Student: An exposed tyrosine sits on a strand of this site, beside a patch of aliphatic side chains. The target is ERF1 domain-containing 1 protein (PELO), from environmental samples, and its partner is a 91-residue minibinder.

Target: MGLDETKRANEYGAIDSLIFSEKAIQSNDEQEIMNFLNDVESKGGSVYSVDATTDAGLRVTGLGGIISILRFAVESS

Starting binder: SEAERQRRRAKLLGQAADLQARIARIEEAVAARGNEWASKRFSLVKRLLEVIQELLEENPHPSESTLAIIEVLAAVAIEFLQQVVDWLENN

Modelled complex:
Amino acid sequence: MGLDETKRANEYGAIDSLIFSEKAIQSNDEQEIMNFLNDVESKGGSVYSVDATTDAGLRVTGLGGIISILRFAVESS
Amino acid sequence: SEAERQRRRAKLLGQAADLQARIARIEEAVAARGNEWASKRFSLVKRLLEVIQELLEENPHPSESTLAIIEVLAAVAIEFLQQVVDWLENN
Repeated sequence: MGLDETKRANEYGAIDSLIFSEKAIQSNDEQEIMNFLNDVESKGGSVYSVDATTDAGLRVTGLGGIISILRFAVESS
Repeated sequence: SEAERQRRRAKLLGQAADLQARIARIEEAVAARGNEWASKRFSLVKRLLEVIQELLEENPHPSESTLAIIEVLAAVAIEFLQQVVDWLENN
């Protein structure tokens, strides 16, 4: 799921858990990403980082750097 | 190929079963510690396993993209579960 799509889900308070690769933060967008992560937490979501050098971190990076798990089954479509 | 996708699916089924067994073995220990860091990660691992199992059940012939997603979820769950196990051994 891309950052824009994740941001839209967060507008509805739909994010239960968000997993990000530390490599995704190293772009010039660092402040924007940190502000977003704080907003996810402010709405009751949990945020987790994965080490970009591990198998899990490399896989998350390969999918775009962010994975969100949503509270609502309605987000499946 | 379909044969390769089915081997990957079978591996994921095995990983899901292993995760379930490992979660069951440590659940009381995690709860007894009352530690926020460990409990939060353990909760994520359990949620990830639920999603993994649902995706595998709903997809007897998964596409490459579906397999890739499940494999990422499994890798994250395995890594975080190992972090919790290591933490328990040192606390």

How do they meet?

Tutor: The binder's second and third helices lie against the target's strands and a neighbouring helix. Every structure and binding outcome here is a computed prediction, not a measurement. Each mutant is compared with the parent, the best design so far.

Student: Binder K40 rests on that tyrosine, Y48, and makes a backbone hydrogen bond to it. Binder E79 hydrogen-bonds to target T54 and touches A56. What does K40→W/E79→N do?

Tutor: It is predicted to weaken binding. No reliable binding arrangement emerges, so neither change can be singled out.

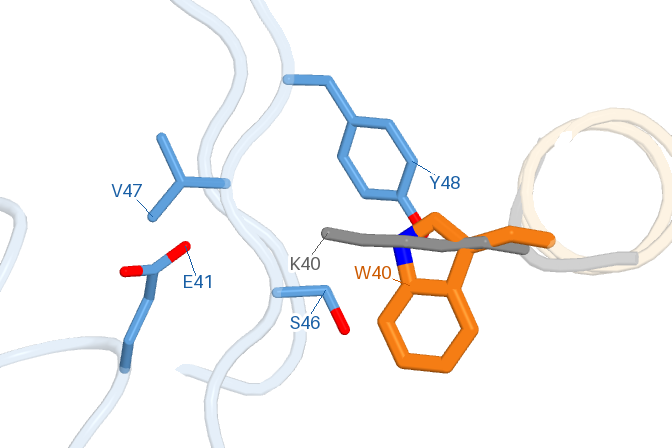
K40→W near target E41, S46, V47 and Y48, with the old side chain gray, the new one orange and target residues blue. Dashes in these pictures mark polar contacts in a single prediction; a bond that most other predictions lack is treated as absent in the text.

Student: And R47→A? This helix 2 arginine lies against target I69 and hydrogen-bonds to the L70 backbone.

Tutor: Expected affinity drops. Alanine keeps no lasting contact, probably because it is too short to reach.

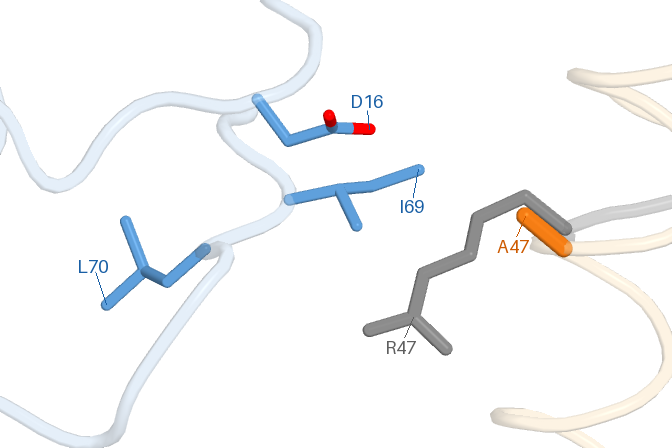
R47→A near target D16, I69 and L70.

Student: In helix 3, E71 only grazes target R59. What about E71→Q?

Tutor: Predicted binding is about the same, so the parent stays. Glutamine leans on R59 and hydrogen-bonds to it, perhaps just making up for the lost charge attraction.

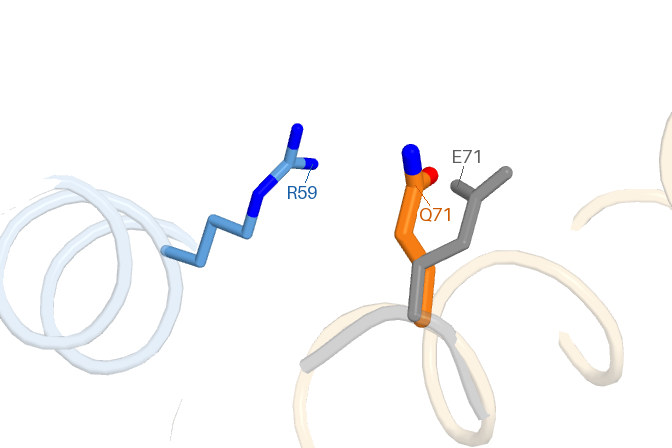
E71→Q beside target R59.

Student: L73→F/E79→D alters a leucine that brushes target I67 and the glutamate bonded to target T54. What follows?

Tutor: The pair is predicted to strengthen binding and becomes the parent. F73 settles against I67, D79 only skims target T54 and A56, and binder V76 gains contact with target V50. Better hydrophobic packing may outweigh the lost hydrogen bond.

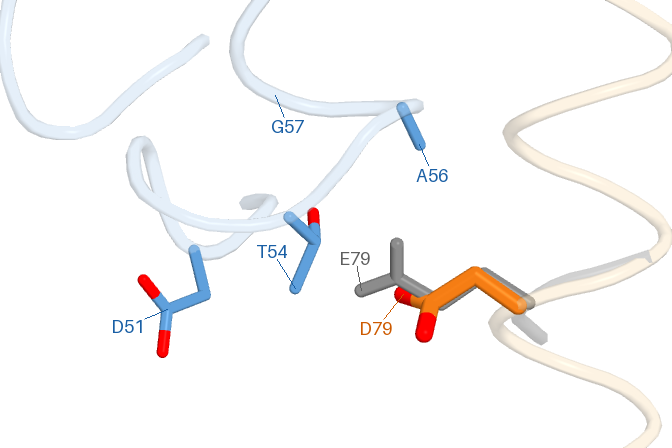
E79→D near target D51, T54, A56 and G57.

Student: Binder L48 touches target I69, and binder V72 meets R59, V60 and L63 on the target helix. How does L48→F/V72→Y fare?

Tutor: It is expected to reduce affinity sharply, and the binder cannot be placed with confidence. Either ring might crowd the interface.

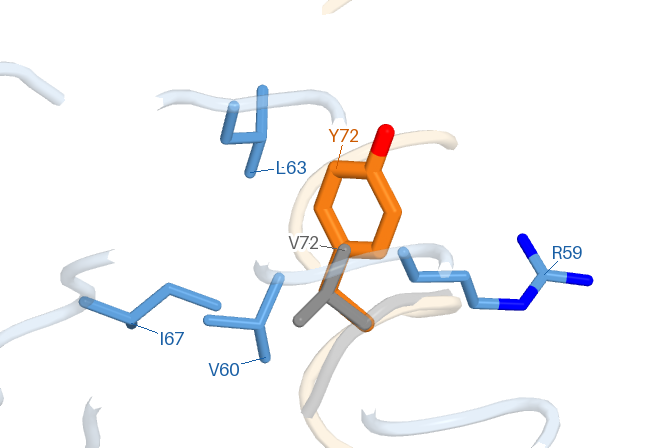
V72→Y near target R59, V60, L63 and I67.

Student: What about F80→L, where helix 3 rests a ring on target Y48 and V50?

Tutor: Predicted binding is far weaker. Leucine holds no stable contact, and binder K40 stops packing against Y48. The ring's reach and broad face seem to support this end of the interface.

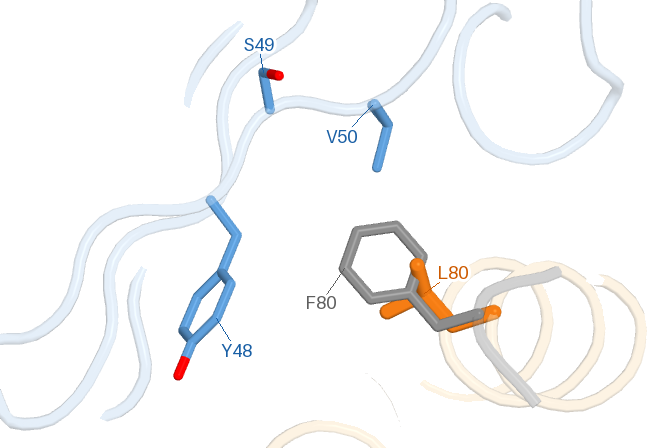
F80→L near target Y48, S49 and V50.

Student: Suppose the leucine on target I69 changes alone, as L48→W?

Tutor: That is predicted to weaken binding greatly. Tryptophan hydrogen-bonds to target S17 and touches I19, and helix 3 gains contacts. However, binder K40 loses its bond to target Y48, while binder L44 and R47 leave target I19 and I69, respectively. The bulk probably displaces helix 2.

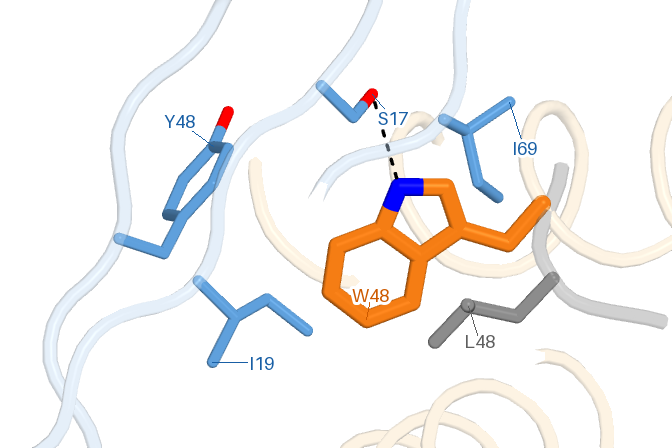
L48→W among target S17, I19, Y48 and I69.

Student: K40→R/I69→Y replaces the lysine on target Y48 and the binder's own I69, which touches target M1. What happens?

Tutor: Together they are expected to enhance affinity, and both are carried forward. R40 keeps the Y48 contacts and adds a hydrogen bond to the target's V47 backbone. Y69 bonds to the M1 backbone and lies against target M1 and L63. Either new bond could help secure the interface.

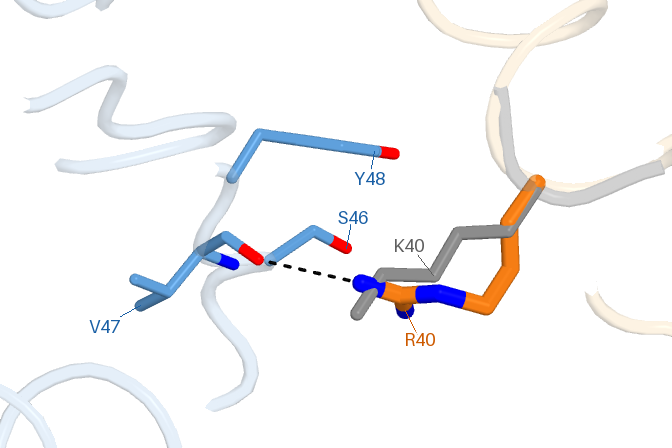
K40→R beside target S46, V47 and Y48.

Student: Binder A68 scarcely reaches target L63, while binder F73 sits on target I67. And A68→Y/F73→I?

Tutor: Binding is predicted to weaken. Y68 does meet L63, and helix 2 gains contacts, but I73 only grazes target I67 and I69, and binder Y69 loses its bond to target M1. Those losses may outweigh the gains.

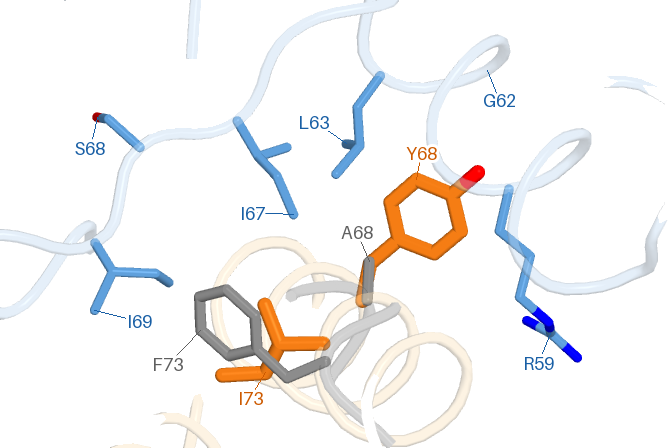
A68→Y/F73→I near target R59, L63, I67 and I69.

Student: What of F73→L/A75→I, replacing that same ring and the alanine against target A56?

Tutor: This mutant is expected to reduce affinity. I75 spreads over target D55, A56 and R59, but L73 hardly reaches target I67. Binder V76 leaves target V50, and binder Y69 swaps its hydrogen bond from target M1 to S68. Both mutants that remove F73 suggest its ring matters, though neither isolates it.

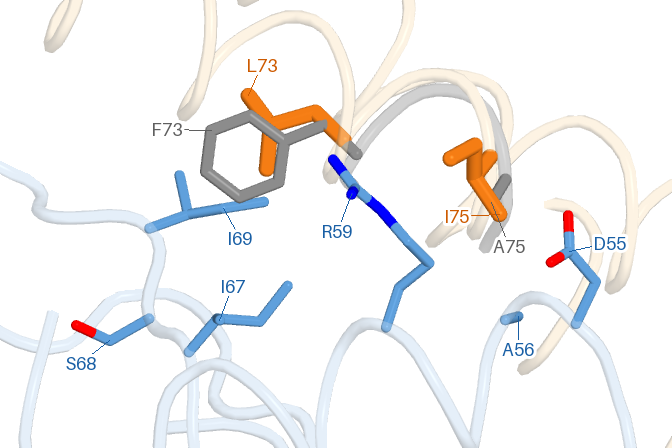
F73→L/A75→I near target D55, A56, R59 and I67.

Student: Binder V51 brushes target I69, and binder V76 nestles against target I19 and V50. What does V51→L/V76→W give?

Tutor: Much weaker predicted binding. L51 still only brushes I69. W76 reaches target S17, L18 and I19, while binder R40 loses its bonds to target V47 and Y48, and binder L44 leaves I19. Tryptophan plausibly wedges helix 2 away, although the leucine may contribute.

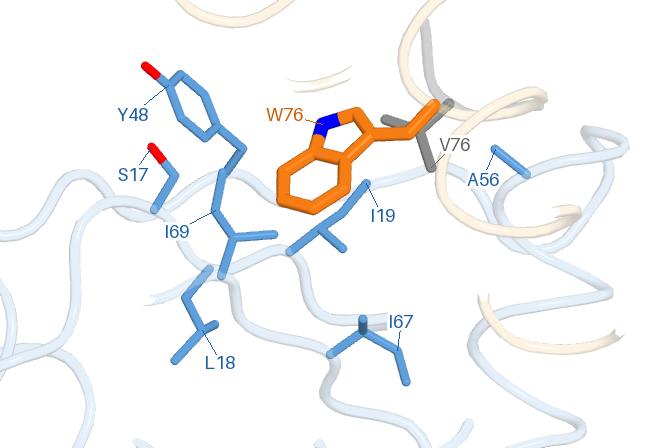
V76→W near target S17, L18, I19 and Y48.

Student: D79 lightly touches target T54 and A56. What if D79→E restores the glutamate?

Tutor: Expected affinity is essentially unchanged, and D79 stays. Glutamate recovers the packing and the T54 hydrogen bond, so these apparently add little. That points to F73 as the source of the earlier pair's gain.

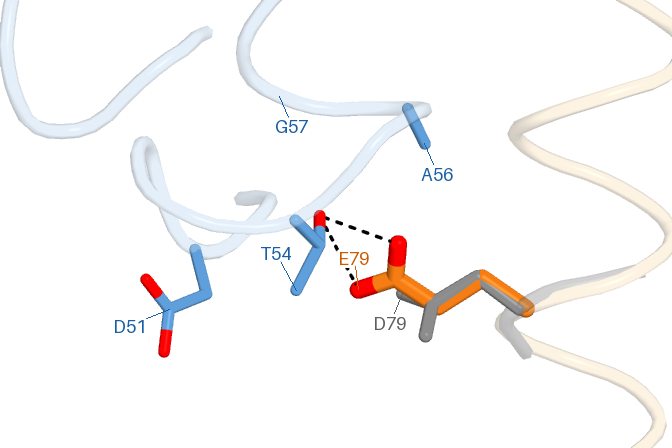
D79→E near target D51, T54, A56 and G57.

Student: How about L48→H/Y69→F? The leucine contacts target I69, and the tyrosine bonds to target M1 and rests on L63.

Tutor: A large reduction in affinity is expected. H48 contacts target I19 and I69, while F69, lacking the hydroxyl, loses M1 and merely skims L63. Binder R40 lets go of target V47 and Y48, though binder R41 now touches Y48. Placing polar histidine on a greasy patch and removing the hydroxyl could each be costly.

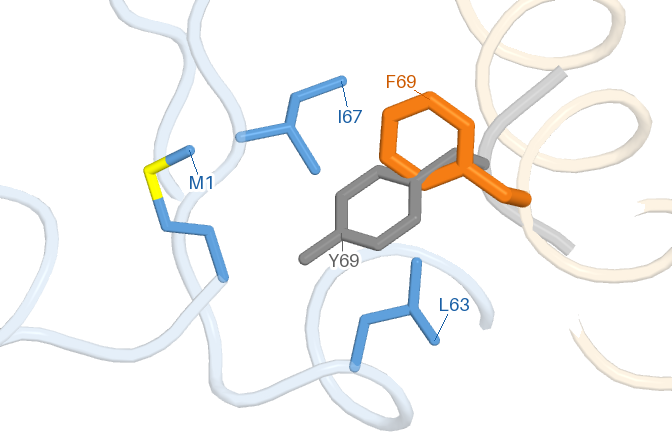
Y69→F near target M1, L63 and I67.

Student: E54, in helix 2, has no persistent target contact. Does E54→D matter?

Tutor: Predicted binding hardly moves, and the parent is kept. Aspartate also stays clear of the target and preserves the charge, which likely explains it.

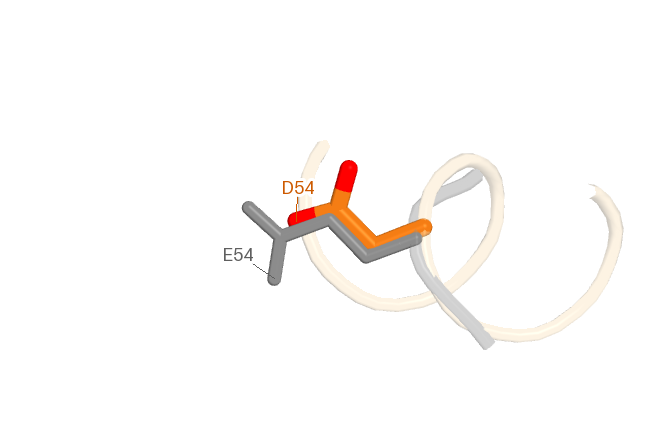
E54→D, with no target residue close enough to draw.

Student: And F80→P, at the ring on target Y48 and V50?

Tutor: It is predicted to weaken binding severely. Proline makes no steady contact, binder R40 loses its hold on Y48, and binder L48 leaves target I69. As with leucine, the missing ring is the likely cause, and proline may also distort the helix.

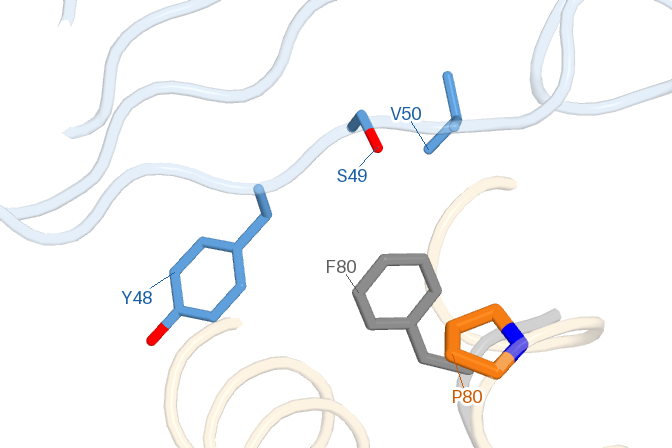
F80→P near target Y48, S49 and V50.

Student: Binder V72 presses on target R59, V60, L63 and I67. What does V72→A do?

Tutor: It is expected to enhance affinity, and it becomes the parent. Alanine only grazes R59, L63 and I67, but binder L48 gains target I19, and binder Y69 hydrogen-bonds to the target's G2 backbone. A smaller side chain may let its neighbours seat better.

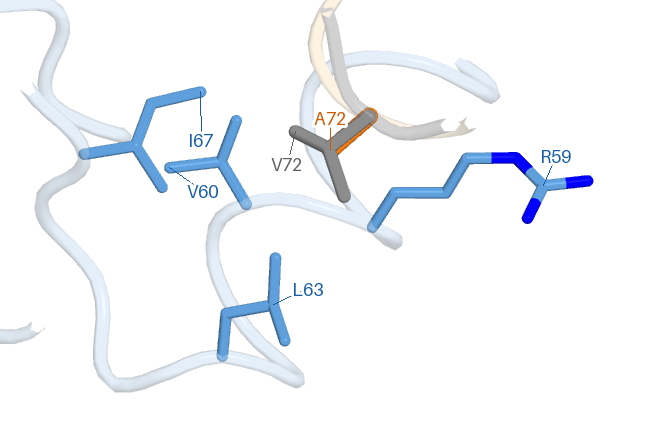
V72→A near target R59, V60, L63 and I67.

Student: Which design comes out best overall?

Tutor: The one carrying K40→R/I69→Y/V72→A/L73→F/E79→D. It is predicted to bind far more strongly than the start, with a confidently modelled interface.

Final binder: SEAERQRRRAKLLGQAADLQARIARIEEAVAARGNEWASRRFSLVKRLLEVIQELLEENPHPSESTLAYIEAFAAVAIDFLQQVVDWLENN

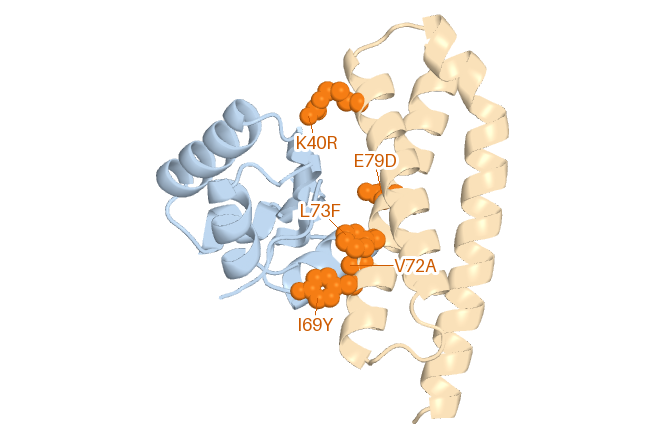
The final complex, with the target pale blue, the binder pale orange and side chains that differ from the start as orange spheres.

Student: So what does this target want from a binder?

Tutor: The predictions favor modest aliphatic side chains in the middle: binder L44, L48 and V76 over target I19, V50 and I69. Around them, they favor aromatic rings, most clearly F80 on target Y48 and V50, and probably F73 on target I67.

At the edges, they favor side chains able to reach out and hydrogen-bond. R40 and Y69, whose benefit appears as a pair, bond to the target backbone, and R47 lies on target I69 and forms a salt bridge with D16. Binder position 72, facing the target helix, does best small, while 54, 71 and 79 tolerate conservative changes.

The predictions argue against large rings at binder positions 48, 72 and 76, although only 48 is enlarged on its own, and against shortening R47 or F80. A new local contact seems a poor trade when it costs the binder its grip on the target's Y48 strand.